Nanobody substitutions against a Methylobacillus DUF3240 domain-containing protein

Target sequence: MSHTLIQLVVADRLEEAVIDWLLHYPQPLVFETGEVRQYGQPLHSLKEKVAGCRQQVLFTLELPSGQVDDLRSGLYQHFSTELVRFRAMKLE

Starting nanobody: QVQLQESGGGLVQAGGSLRLSCVASGRTISSDTTVWFRQAPGKERKFVAAIQFKITGYAESVKGRFTISRDNAKNTVHLQMNSLKPEDTAVYYCHSYDHKNKAGYWGKGTQVTVSS

A model of the two together, with the target as the first chain:
Amino acid sequence: MSHTLIQLVVADRLEEAVIDWLLHYPQPLVFETGEVRQYGQPLHSLKEKVAGCRQQVLFTLELPSGQVDDLRSGLYQHFSTELVRFRAMKLE
Amino acid sequence: QVQLQESGGGLVQAGGSLRLSCVASGRTISSDTTVWFRQAPGKERKFVAAIQFKITGYAESVKGRFTISRDNAKNTVHLQMNSLKPEDTAVYYCHSYDHKNKAGYWGKGTQVTVSS
Repeated sequence: MSHTLIQLVVADRLEEAVIDWLLHYPQPLVFETGEVRQYGQPLHSLKEKVAGCRQQVLFTLELPSGQVDDLRSGLYQHFSTELVRFRAMKLE
Repeated sequence: QVQLQESGGGLVQAGGSLRLSCVASGRTISSDTTVWFRQAPGKERKFVAAIQFKITGYAESVKGRFTISRDNAKNTVHLQMNSLKPEDTAVYYCHSYDHKNKAGYWGKGTQVTVSS
């Protein structure tokens, strides 16, 4: 059975909403969160310009690979692809 | 105001089937996580099944016998209960969680009684 590592890169203001979504997922999930700073993109808000970066939250979770598409589809029923970015890496 | 109304409970003999419905009014629940719980007299409320979008999950004790489904046109979540056993006897509650407003709503419950 193969597993996939999923990363969600989430706009800072959406952290609690994404946590709540994951905690109410119909199947058991274990995930971690961490603060990250994004560099190299144009910064538009005063907060970002003062900080010199875009502050975001990284979520990390692992799923059986066959469940990944369902999680992605369900997530994007609630969140925009611009504010919650989805990355998937198959594990061996 | 938001209301959830369960229906479809009743008395049935072991081996029989029932179909529970949870109809929502006051808001659309198609994007919610909706969960069926059950509570036997004197016991804690227990998870039975959950649905969000097309993702489903089941308690081990009901897997293969119960099926949760959603009818968005009727703003309704169903629980098809087959091969019923006396230990399935409980009040069944519908709970729907609104992710946008971080608010949960409970129905009043429907009694399911399975006689041997």

The site on this DUF3240 protein combines helical residues, including Glu16, Asp20, Trp21, His24, Asp70, Gly74, Gln77 and His78, with the Tyr25-Pro26-Gln27 loop. All binding effects here are estimated from computed structures, and none has been tested by experiment. Numbering is sequential along each chain, with no antibody scheme. Each variant alters the baseline, the best nanobody so far.

K102N replaces a CDR3 lysine that forms a salt bridge with target Glu16. The modelled interaction gets weaker, and Lys102 stays. No reliable pose emerges, but a shorter, neutral asparagine cannot preserve the charge pair, which probably explains the loss.

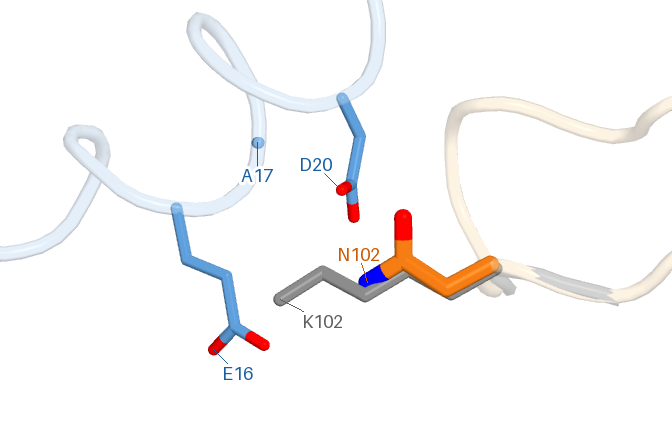
K102N overlaid on the baseline pose, with the old side chain gray, the new one orange and target Glu16, Ala17 and Asp20 blue. Here and below, any dashes link polar atoms that lie close in one sampled model; the discussion ignores those that don't recur across predictions.

G57R/Y97R changes a CDR2 glycine that grazes target Pro26 and Gln27, and a CDR3 tyrosine that hydrogen-bonds to target Asp20 and rests against His24. The pair is expected to hurt and is dropped. The binder's placement is uncertain. Crowding at the loop or loss of the tyrosine's contacts could be responsible.

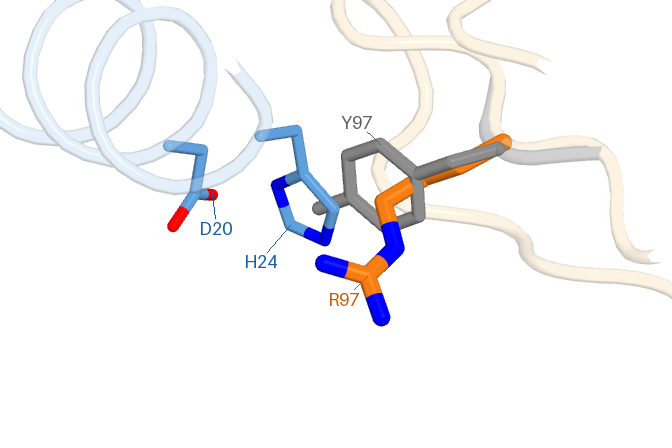
Y97R overlaid on the baseline pose, with target Asp20 and His24.

F53Y/H99P alters a CDR2 ring touching target Gln77 and a CDR3 histidine lying against target Trp21, His24 and His78. By the model, this variant is less likely to bind, so the baseline stands. It has no dependable pose. Proline may distort CDR3, though the added tyrosine hydroxyl could also contribute.

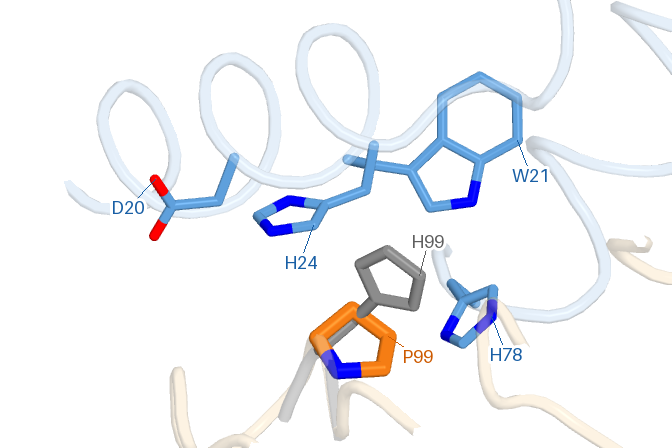
H99P overlaid on the baseline pose, with target Asp20, Trp21, His24 and His78.

S31K/H99F replaces that same histidine and a CDR1 serine with a backbone hydrogen bond to target His78. The modelled interaction gets much stronger, and both substitutions enter the baseline. Lys31 retains the backbone bond. Phe99 meets target Trp21, His24, His78 and now Asp20, while binder Phe53 gains contact with target Gly74. A nonpolar phenyl ring plausibly suits this aromatic cluster better than histidine, but its contribution cannot be separated from the lysine's.

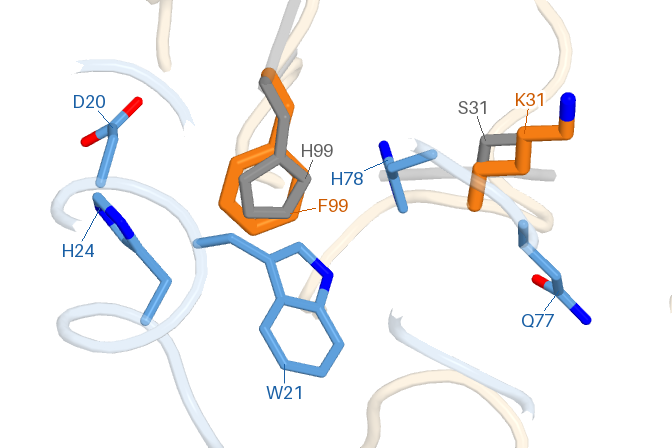
S31K/H99F with target Asp20, Trp21, His24, Gln77 and His78.

N101A trims a CDR3 asparagine with no persistent target contact. Predicted binding is about the same, and Asn101 is retained. Alanine also makes no lasting contact, suggesting that this side chain matters little to the interface.

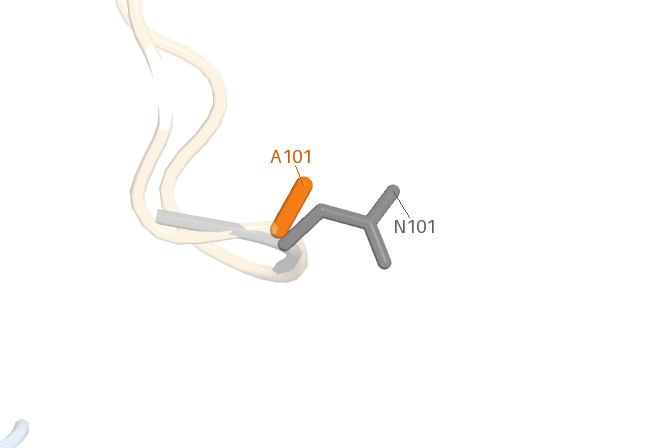
N101A, with no target residue near enough to draw.

T56L changes a CDR2 threonine joined to target Gln27 by a backbone hydrogen bond. The substitution is expected to help and is carried forward. Leu56 keeps that bond, and binder Gln52 gains hydrogen bonds to the backbone of target Trp21 and Tyr25. The benefit may therefore be indirect, arising from how CDR2 settles against the target.

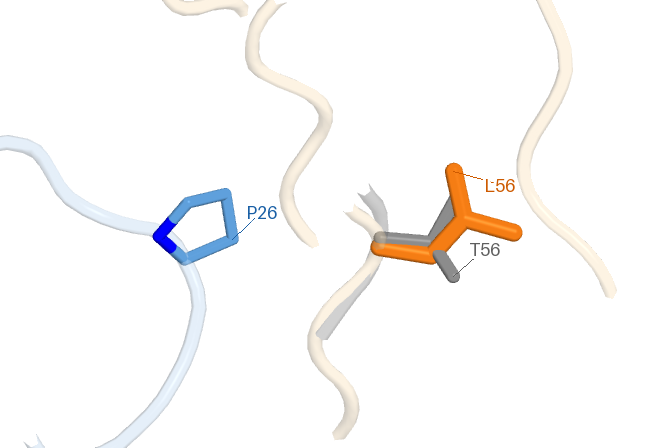
T56L beside target Pro26.

G57A adds a methyl group to the glycine that skims target Pro26 and Gln27. The variant is far less likely to bind, by the model, and glycine stays. No convincing pose is found. There may be too little room beside the target loop, or CDR2 may need a backbone conformation that favors glycine.

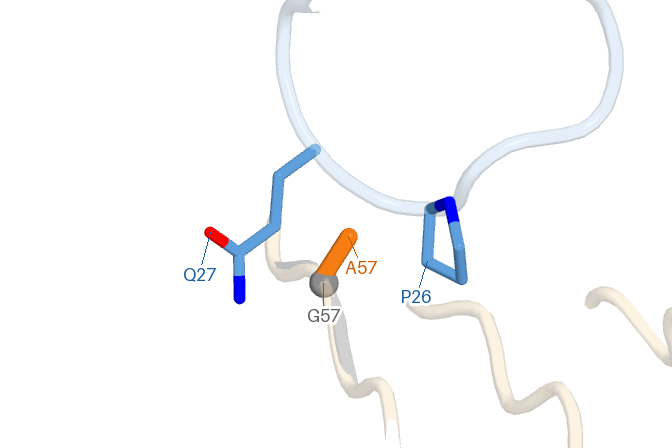
G57A overlaid on the baseline pose, with target Pro26 and Gln27.

Y97D/F99L replaces two CDR3 rings: Tyr97, which engages target Asp20 and His24, and Phe99, which touches those residues plus Trp21 and His78. The modelled interaction gets much weaker, and neither change is kept. The binder cannot be placed reliably. Repulsion between the new aspartate and target Asp20 is plausible, as is a loss of aromatic packing.

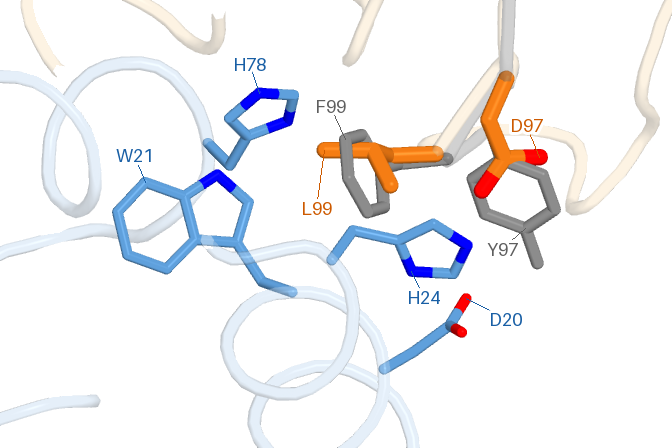
Y97D/F99L overlaid on the baseline pose, with target Asp20, Trp21, His24 and His78.

Q52L replaces the CDR2 glutamine that hydrogen-bonds to the target backbone at Trp21 and Tyr25 and lies against Trp21 and Pro26. By the model, the variant is more likely to bind, and it becomes the baseline. Leu52 keeps the packing without the hydrogen bonds. Binder Phe53 trades target Ser73 for His78, binder Ile55 gains target Gln27, and binder Phe99 loses target Asp20. A hydrophobic side chain against tryptophan and proline seems worth more here than polar bonds that require shedding water.

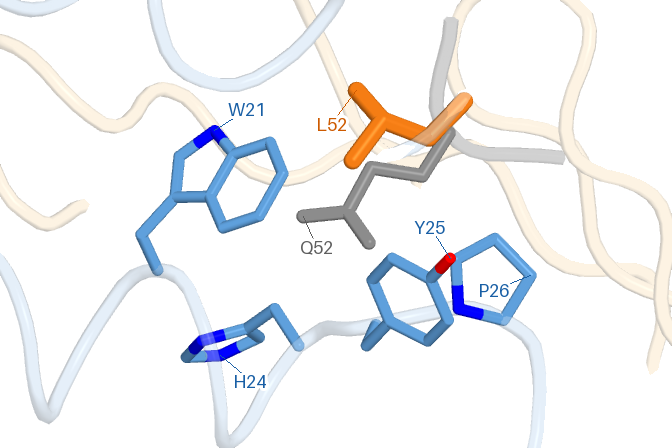
Q52L with target Trp21, His24, Tyr25 and Pro26.

K102R exchanges the lysine paired with target Glu16 for another cation. The modelled interaction is essentially unchanged, so lysine remains. Arginine keeps the salt bridge and also touches target Ala17. Alongside the asparagine result, this suggests that charge matters more than the extra contact.

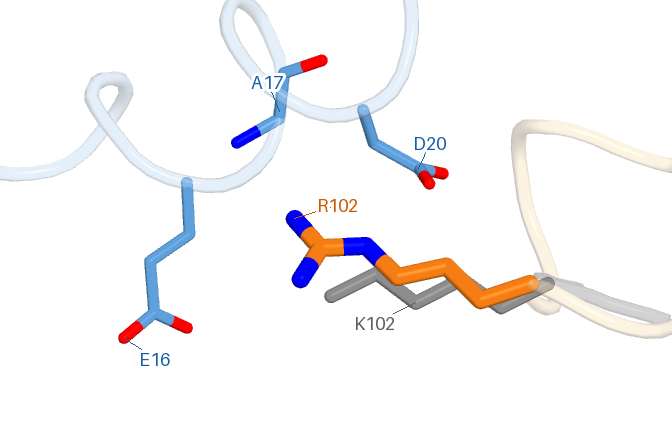
K102R with target Glu16, Ala17 and Asp20.

F53Q/I55V changes two CDR2 residues. Phe53 lies along target Gly74, Gln77 and His78, and Ile55 contacts target Tyr25, Pro26, Gln27 and Asp70. The pair is expected to hurt considerably and is discarded. Val55 keeps the same partners, whereas Gln53 only brushes Gly74 and Gln77, which points to the missing ring as the likely cause.

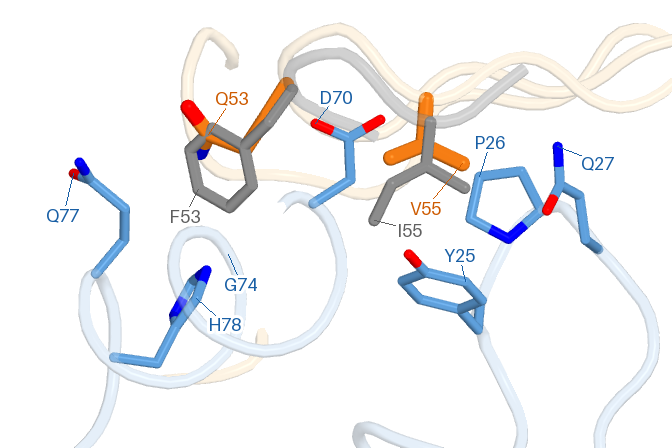
F53Q/I55V with target Tyr25, Pro26, Gln27, Asp70, Gly74, Gln77 and His78.

I55V alone shortens the isoleucine that spans the target loop and Asp70. Predicted binding holds about level, and the baseline keeps isoleucine. Valine reaches all the same residues. The preceding loss thus probably comes from F53Q, perhaps because a broad ring covers the helix surface at target Gly74 better than a flexible amide.

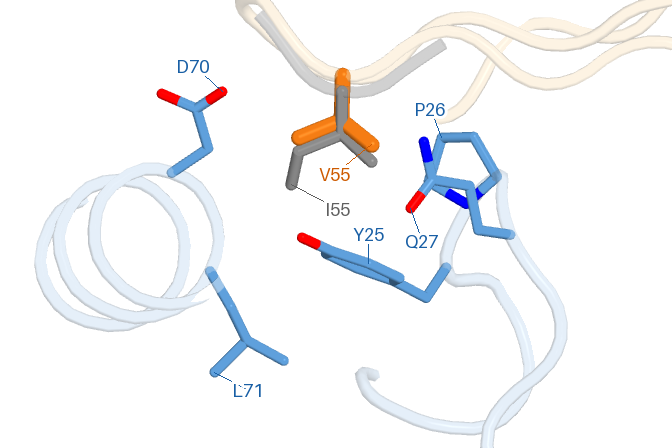
I55V with target Tyr25, Pro26, Gln27, Asp70 and Leu71.

L56T/F99P restores threonine at the backbone link to target Gln27 and replaces the ring set among target Trp21, His24 and His78. The modelled interaction weakens sharply, and the baseline stands. Thr56 keeps the backbone bond, while Pro99 touches Trp21 and His78 but loses His24. Undoing a favorable substitution and shrinking the CDR3 contact probably both contribute.

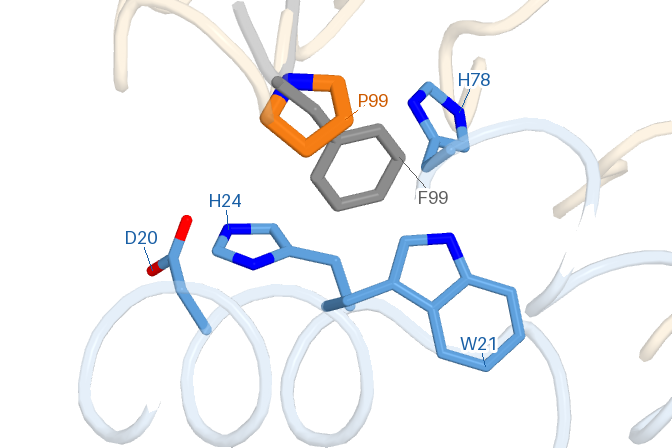
F99P with target Asp20, Trp21, His24 and His78.

G57L puts a bulky side chain where glycine lightly contacts target Pro26 and Gln27. This is expected to hurt greatly and is not adopted. Leu57 does pack against both residues, and binder Phe99 regains target Asp20, but binder Thr33 loses its packing against target His24. Since alanine is also disfavored, a side chain here may disturb the shape or seating of CDR2, whatever contacts it adds.

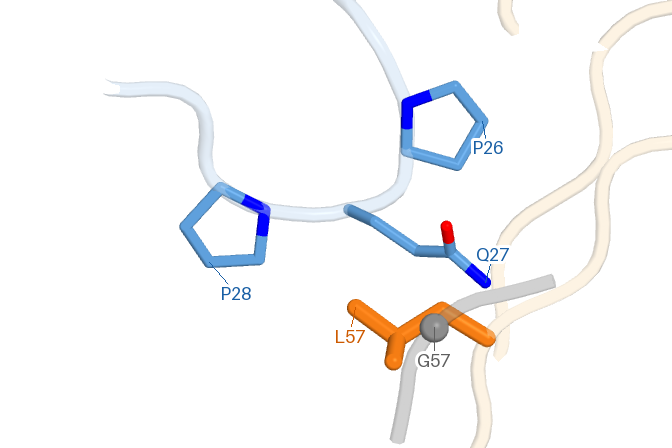
G57L with target Pro26, Gln27 and Pro28.

T34V swaps a hydroxyl for a methyl at a CDR1 position without stable target contact. The variant is about as likely to bind, by the model, and threonine stays. Valine likewise does not engage the target, consistent with the neutral result.

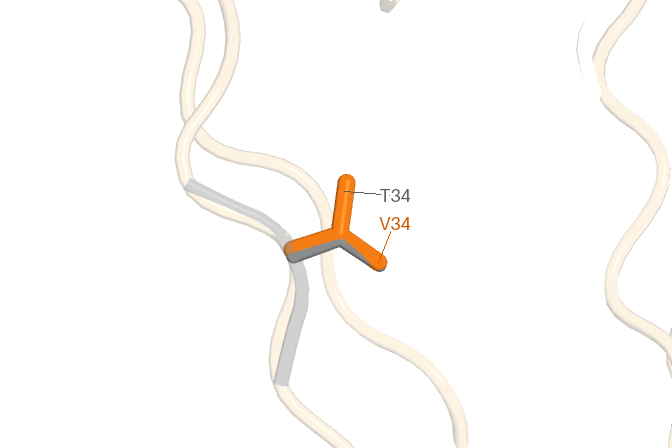
T34V, with no target residue within drawing range.

L52I/L56F changes the leucine against target Trp21 and Pro26 and the leucine with a backbone bond to target Gln27. The modelled interaction gets far weaker, so both leucines remain. The new residues preserve those contacts, while binder Ile55 loses target Gln27 and binder Phe99 gains target Asp20. These small shifts do not explain so large a loss, and neither substitution can be singled out.

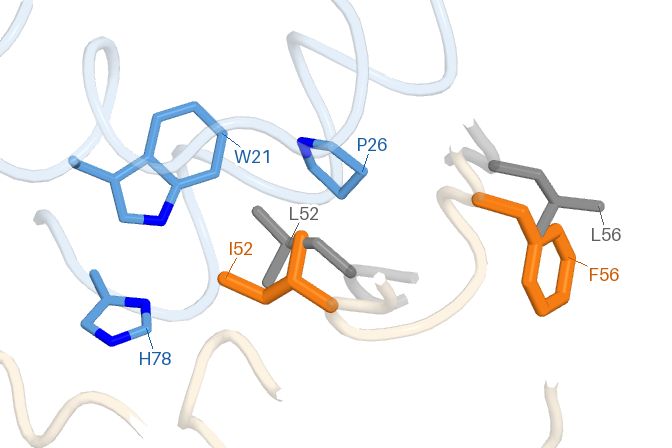
L52I/L56F with target Trp21, Pro26 and His78.

F99M puts a flexible thioether in place of the ring contacting target Trp21, His24 and His78. By the model, the variant is less likely to bind, and phenylalanine is kept. Met99 holds on to Trp21 and His78 and reaches target Phe79, but loses His24. Hydrophobicity alone appears insufficient, and a flat ring may span this cluster better.

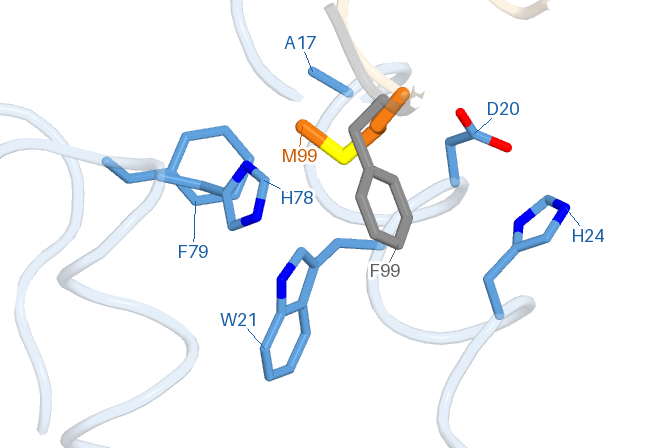
F99M with target Ala17, Asp20, Trp21, His24, His78 and Phe79.

The best design overall carries S31K/Q52L/T56L/H99F. It is predicted to be far more likely to bind than the starting nanobody, and its interface is modelled with confidence.

Final sequence: QVQLQESGGGLVQAGGSLRLSCVASGRTISKDTTVWFRQAPGKERKFVAAILFKILGYAESVKGRFTISRDNAKNTVHLQMNSLKPEDTAVYYCHSYDFKNKAGYWGKGTQVTVSS

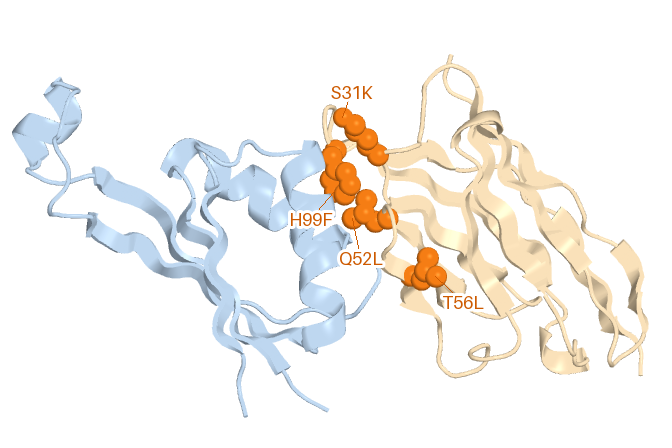
The final complex, with the target pale blue, the binder pale orange and the substituted side chains as orange spheres.

The predictions favor a binder with a nonpolar, aromatic center: phenylalanine at 99 against target Trp21, His24 and His78, phenylalanine at 53 along target Gly74, Gln77 and His78, and leucine at 52 against target Trp21 and Pro26. Beside the target loop, they favor isoleucine or valine at binder position 55, leucine at 56 and glycine at 57. Polar contacts complete the site, with a positive charge at 102 for target Glu16, Tyr97 bonding to target Asp20, and Thr33 bonding to the backbone of target His24. Binder Lys31 keeps a backbone bond to target His78, though its own benefit is unresolved.

The changes to avoid, by the model, are adding a side chain at 57, removing the charge at 102, and giving up the rings at 53 or 99. Charged residues at 97 and the L52I/L56F combination are also disfavored, although that evidence comes only from paired substitutions.